# Fitting a nanobody to the strands of a deacylase

An aspartate sits in a surface loop of D-aminoacyl-tRNA deacylase from Stutzerimonas stutzeri, where it draws arginines of the starting nanobody into salt bridges. Leading up to it is a strand whose backbone is open to hydrogen bonding. All the structures and outcomes described here are computed predictions, and none has been measured in the lab.

The target sequence: MKGLIQRVRHARVEVAGEIVGAIDQGLLVLVGVEREDDQARADKLLHKLLNYRVFGDEQGKMNRSLKDIGGGLLLVSQFTLAADTRSGLRPSFSSAAPPAHGEALYDYLLARARDQHPEVACGRFGAEMQVHLVNDGPVTFLLES

The starting nanobody (VHH): AVQLQASGGGFVQPGGSLRLSCAASGFTFSDRNMGWFRQAPGKEREFVSAISASGGSTYYADSVKGRFTISRDNSKNTVYLQMNSLRAEDTATYYCARLTQFPESYKVKESEVGVWGQGTQVTVSS

Backbone model:
Amino acid sequence: MKGLIQRVRHARVEVAGEIVGAIDQGLLVLVGVEREDDQARADKLLHKLLNYRVFGDEQGKMNRSLKDIGGGLLLVSQFTLAADTRSGLRPSFSSAAPPAHGEALYDYLLARARDQHPEVACGRFGAEMQVHLVNDGPVTFLLES
Amino acid sequence: AVQLQASGGGFVQPGGSLRLSCAASGFTFSDRNMGWFRQAPGKEREFVSAISASGGSTYYADSVKGRFTISRDNSKNTVYLQMNSLRAEDTATYYCARLTQFPESYKVKESEVGVWGQGTQVTVSS
């Protein structure tokens, strides 16, 4: 399971001109569910999302996690993140989960995040979304489980 | 620091009206969904109403639908709850909240609210 994380000053998701979810300082995560993904891989990705050290300490070194700063977690489904882009000028989606499987694991990931972290927002699975963010850094990582 | 200050509570007779206000500071108010919750003595805190950042969408608990109206003034960083046709069952401490998620797709839990205001007491008694 892939999570493209961006460290943000703030972020929000709009659907049809309305804000469905918003956070202040924290992580915006684009979630790509792969064909062979399961709940165990979702749990491993979540552990990384909450504990990966991407926030500055008193000396400005990235020694703090999302949990350490009490920041917001914004989970947005992004099936194109599972694309194979290594060949040609067209993406291959052979590794992407079918929509029903992708939605089930995205919903599982979201429920597990809400059980473990105080500030969790989401987009709308399968909707056309406008994602607004200020990347703080910039700092961006592709996390995989 | 994020602050939410609820006011406008008081004593009112059944059938009466009150208007609650919640002044917000420490964040970009026009970018956030807002809500009202309440807690009666000996009961769990329950959802009352939500309003989208634009004010274009509102949501109400069944127990208050048709009697309460949520509104906002983004120029004053304030959310309101107009409470009409008040009943004894509406007696509670009322809390405003800055919402992390708008409740259209699931029930909002306390862990999903993000920030709570201080409460204001509403007492409905003859």

Residues are numbered sequentially along each chain, without an antibody numbering scheme. Each mutant is built from and compared with the parent sequence, meaning the best design so far.

## The three CDRs along the target strand

The first mutant combines D31Y in CDR1, S57T in CDR2 and F102W in CDR3, and is predicted to be a better binder. Binder position 31 trades a salt bridge with target R12 for a tyrosine lying against it, a common arrangement for an aromatic ring and an arginine. S57 only grazes target E18, and T57 has no lasting contact. W102 keeps the phenylalanine's backbone hydrogen bond with target V20 and also rests against that valine.

The added packing may explain the gain, though no single edit can take the credit. All three enter the parent sequence.

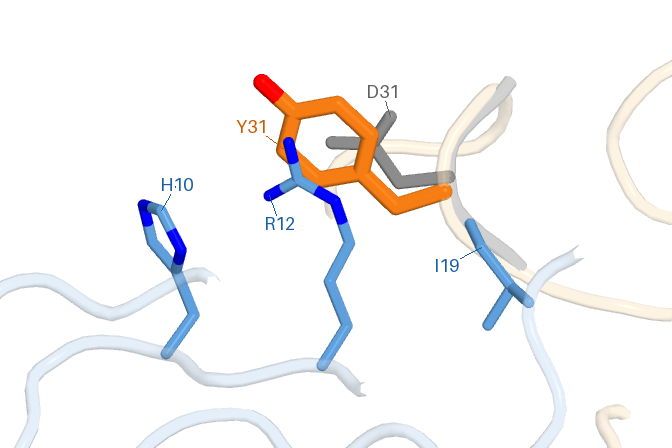
D31Y near target H10, R12 and I19, with the old side chain in gray, the new one in orange and target residues in blue. These views use one predicted model apiece and draw its polar contacts as dashes; the text follows the consensus of the predictions, so the two can differ.

The reversion W102F is computed to be neutral for binding. The backbone bond to target V20 survives while the packing there goes. Elsewhere, binder A53 meets target I19, and binder T100 bonds to the backbone of target V120. The larger ring seems dispensable, which points to D31Y or S57T as the source of the earlier gain. The parent sequence keeps W102.

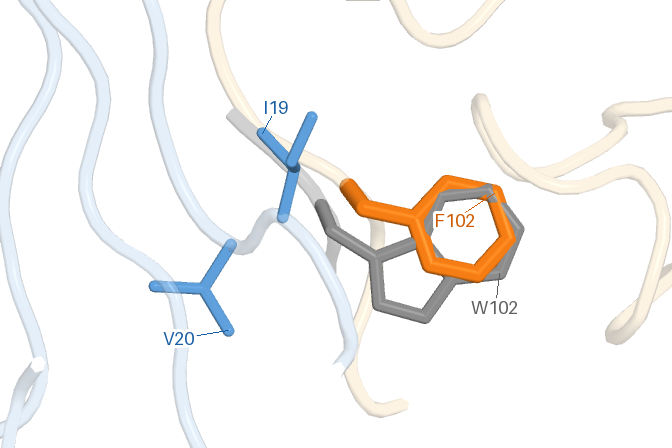
W102F beside target I19 and V20.

## CDR3 at target V20 and C122

With F27K, S52R and Q101W on the binder, predicted binding is far below that of the parent sequence. Before the edits, F27 in CDR1 just brushes target D24, and S52 in CDR2 does the same at target E18. Q101 is much more involved, hydrogen bonding to the backbone of target V20 and C122 and nestling against C122. The mutant cannot be placed reliably on the target, so its contacts are unknown, and it is dropped.

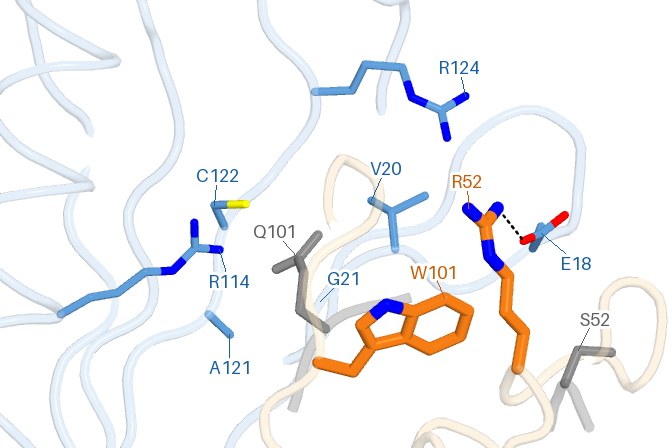
Q101W and S52R with target residues including E18, V20, C122 and R124.

As I read the prediction, Q101W alone is a large loss for binding. Again no trustworthy bound arrangement emerges, so this edit would suffice to explain the previous result. Glutamine's slim amide links the backbones of two target strands, and a bulky indole probably cannot fit the same space or make the same bonds. Q101 stays.

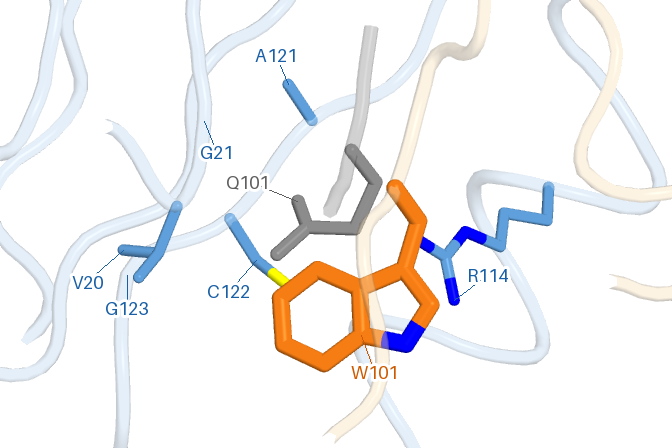
Q101W among target V20, G21, R114, A121, C122 and G123.

Incorporating F27R, Q101L and W102V is expected to reduce affinity sharply. The modelled complex is too uncertain to show what replaces the old contacts with target D24, V20 and C122. Leucine is close to glutamine in size, but its side chain cannot hydrogen bond, so the result fits a need for the amide at binder position 101. The other two edits may also contribute, and none is kept.

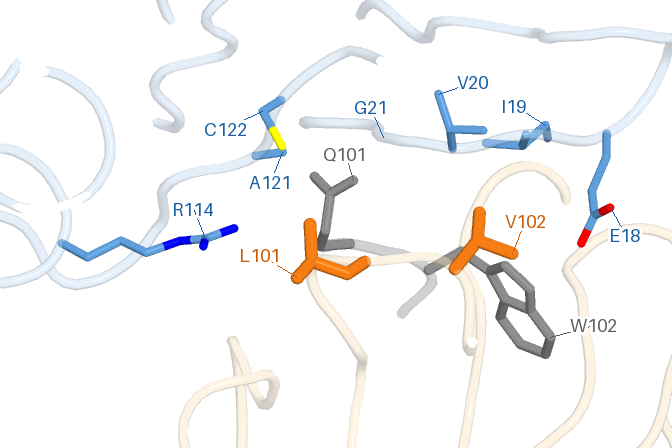
Q101L and W102V with target E18 through G21, R114, A121 and C122.

## The flanks of CDR3 and the patch around target D24

E112D, toward the end of CDR3, probably makes a better binder, going by the prediction. Neither the glutamate nor the shorter aspartate holds a contact with the target. Elsewhere, binder T100 settles against target A121 and binder E104 against target R124, while binder R32 loses a salt bridge to target E119. The loop may shift a little, but the contacts offer no direct explanation. D112 joins the parent sequence.

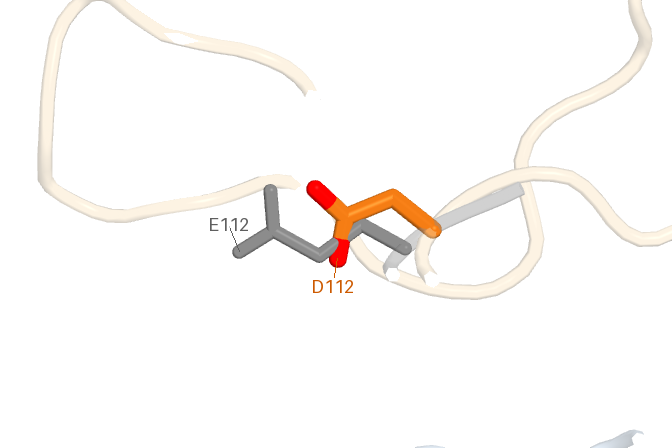
E112D on the binder, with no target residue near enough to be drawn.

Together, R32W, T100N and W102H are neutral for modelled binding. In CDR1, R32 lies against target A22, bonds to its backbone and forms a salt bridge with target D24, the loop aspartate. W32 exchanges the polar bonds for broad contact with target H10, A22, I23 and D24.

N100 and H102 retain the main-chain bonds to target A22 and V20, which need no particular side chain. N100 loses touch with target A121, H102 spreads onto target E18 and I19, and binder E104 lets go of target R124. Gains and losses may cancel, and the parent sequence is unchanged.

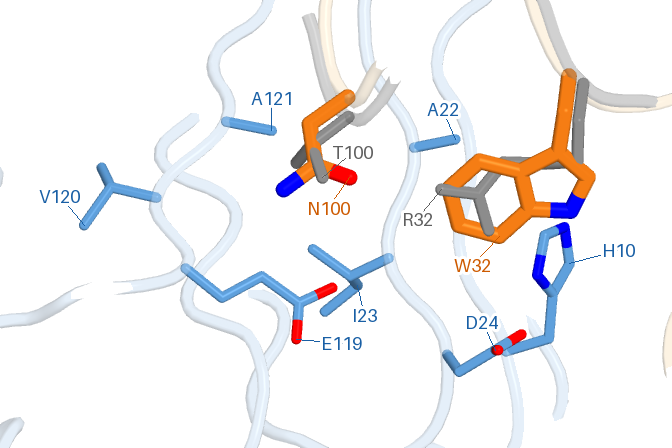
T100N and R32W with target residues including H10, A22, D24 and A121.

With R32Y on the binder, predicted binding goes up relative to the parent sequence. The salt bridge and the bond to the backbone of target A22 disappear, but the ring covers target H10, A22 and D24. Y32 also hydrogen bonds to the backbone of target I23 and D24 and to the D24 side chain. Nearby, binder Y31 reaches target H10, and in CDR2, S54 bonds to target E18.

Tyrosine offers a flat surface and a hydroxyl at once, which seems to suit this partly polar patch better than a positive charge does. Y32 is carried forward.

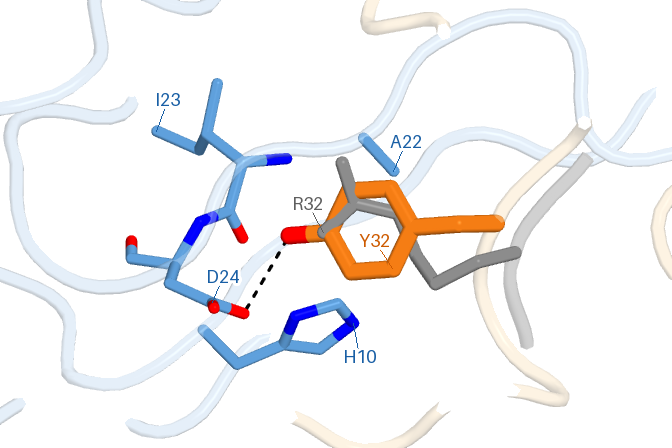
R32Y beside target H10, A22, I23 and D24.

To my eye, the computed result for V113I is a loss for binding. This CDR3 position has no persistent contact with the target as either valine or isoleucine, so the interface does not explain it. The extra carbon might disturb how the loop sits on the nanobody itself. V113 stays.

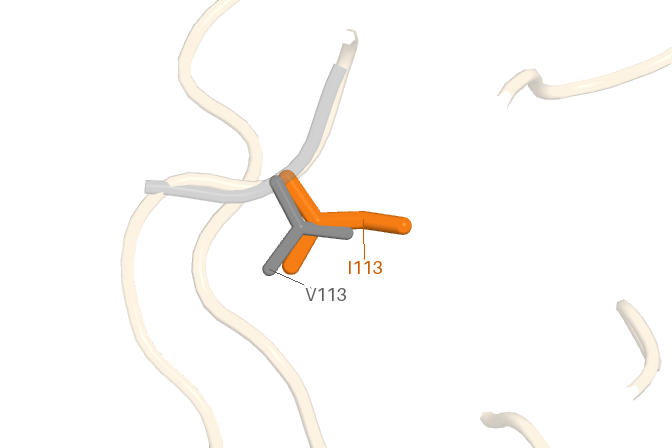
V113I on the binder, with no target residue within drawing range.

## CDR1 against target H10 and D24

Incorporating Y31I is predicted to cut affinity by a large margin. Isoleucine still touches target R12, but meets A22 in place of H10. Its binder neighbour Y32 also loses target H10, along with hydrogen bonds to the I23 backbone and the D24 side chain. New bonds from binder T28 to target H10 and D24 apparently do not compensate. The ring at 31 may help hold Y32 in position, and it remains in the parent sequence.

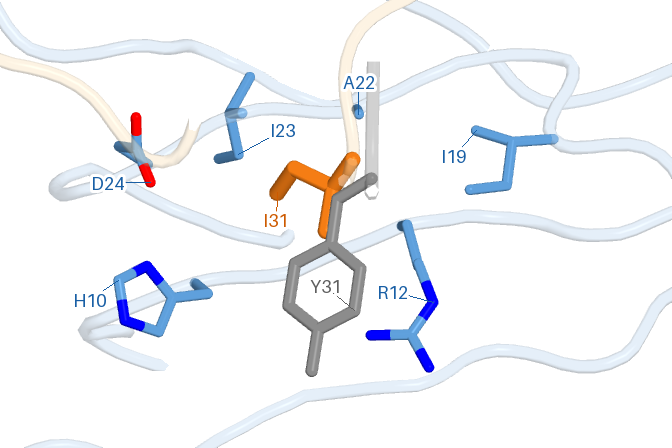
Y31I with target H10, R12, I19, A22, I23 and D24.

The mutant carrying Y32R, T57S and S105E is modelled as a worse binder. R32 recovers its salt bridge with target D24 but gives up the tyrosine's wider network, and binder Y31 slips off target H10. S57 gains a hydrogen bond to target E18 as binder S54 loses one, while position 105 in CDR3 has no stable contact either way. Undoing R32Y is the likeliest cause, given that edit's effect alone. All three edits are discarded.

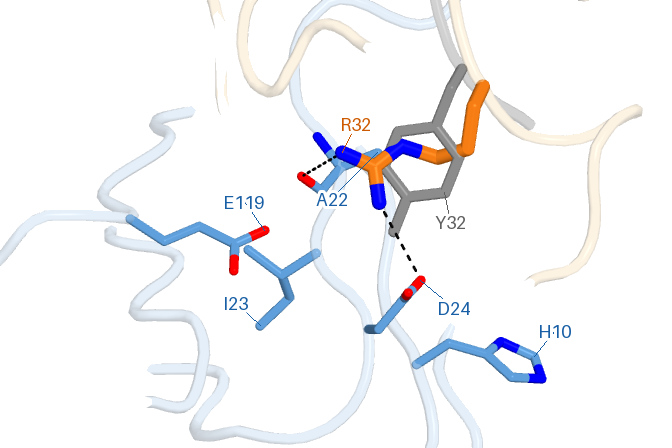
Y32R near target H10, A22, I23, D24 and E119.

Y32N is strongly unfavorable for predicted binding. Where tyrosine spans the patch from target H10 to D24, asparagine only skims A22, and binder T100 loses its backbone bond to that same alanine. A short polar side chain probably lacks both the reach and the surface that this patch calls for. The parent sequence keeps Y32.

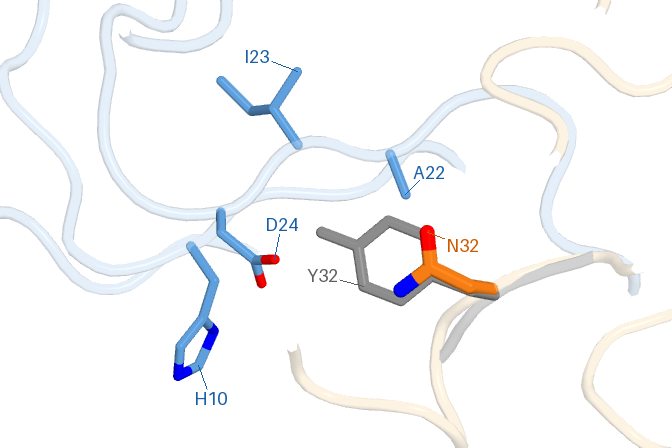
Y32N with target H10, A22, I23 and D24.

## CDR3 near target R114 and R124

Putting Q101S, E104D and K107I on the binder sends computed binding far below that of the parent sequence. S101 still bonds to the backbone of target C122 and adds a bond to target R114, but loses the V20 bond and the packing on C122. D104 leans on target R124 as E104 does, and position 107 makes no regular contact before or after. In CDR1, both tyrosines come away from target H10.

Serine may be too short to bridge the two strands, although this mutant does not isolate it. The edits are not kept.

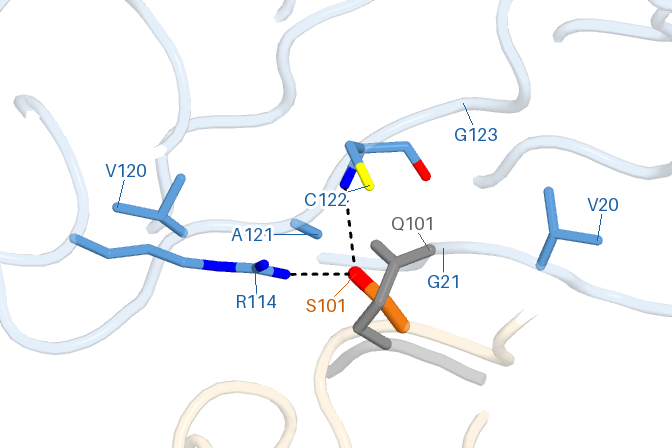
Q101S with target residues including V20, R114 and C122.

The way I see it, S111Y is a slight predicted gain for binding. The serine in CDR3 has no settled contact, whereas tyrosine reaches R114 on a target helix. As at binder position 31, a ring lies against an arginine, and that extra surface plausibly supplies the small benefit. Y111 enters the parent sequence.

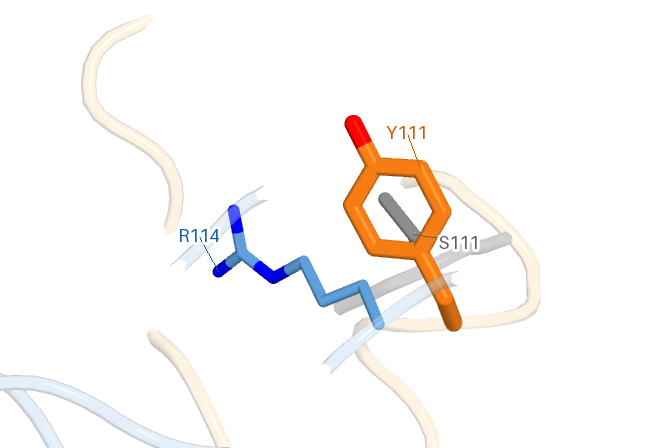
S111Y beside target R114.

Incorporating L99P, W102F and P103L is expected to lower affinity greatly. F102 keeps the backbone bond and packing at target V20 and also touches target R124. Binder positions 99 and 103 have no sustained contact in either form. In CDR1, T28 gains bonds to target D24, but Y32 loses target H10 and its bond to the I23 backbone, and N33 loses its bond to the backbone of target I19.

W102F alone is neutral in an earlier parent sequence, so suspicion falls on the proline edits. Proline restricts the backbone, and adding one while removing another could reshape CDR3. This mutant is set aside.

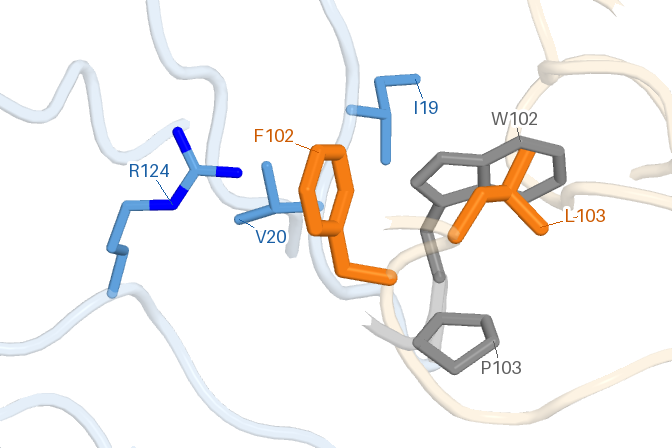
W102F and P103L near target I19, V20 and R124.

## The whole interface

The best design is the S111Y mutant, which carries D31Y, R32Y, S57T, F102W, S111Y and E112D. It is predicted to bind far better than the starting nanobody, and its interface is modelled with confidence.

Its sequence: AVQLQASGGGFVQPGGSLRLSCAASGFTFSYYNMGWFRQAPGKEREFVSAISASGGTTYYADSVKGRFTISRDNSKNTVYLQMNSLRAEDTATYYCARLTQWPESYKVKEYDVGVWGQGTQVTVSS

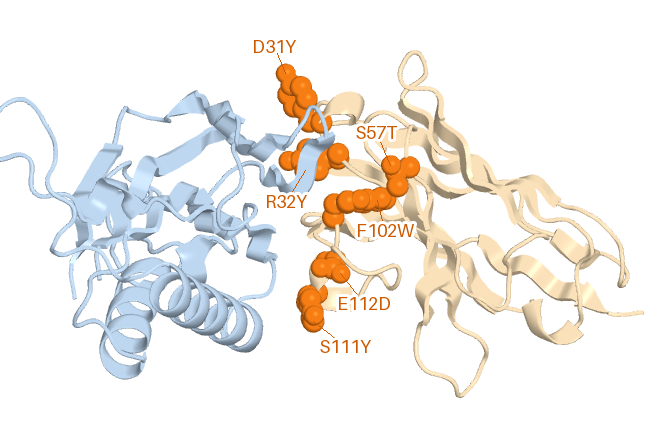
The final complex, with the target in pale blue, the binder in pale orange and the side chains that differ from the start as orange spheres.

The predictions favor a binder that hydrogen bonds to this target's exposed backbone. Binder N33, T100 and W102 engage target I19, A22 and V20, while Q101 bridges target V20 and C122. Glutamine is the preferred side chain at 101, since every mutant replacing it fares far worse. Position 102 bonds through its main chain and accepts phenylalanine as well as tryptophan.

In CDR1, the predictions favor tyrosine at 31, against target H10 and R12, and at 32, where packing and hydrogen bonding meet around target D24. In CDR3, a tyrosine at 111 adds a little at target R114, and D112 and V113 are preferred for reasons the contacts do not reveal. The predictions argue against swapping the CDR1 rings for smaller side chains, against replacing Q101 and, more tentatively, against moving the proline in CDR3.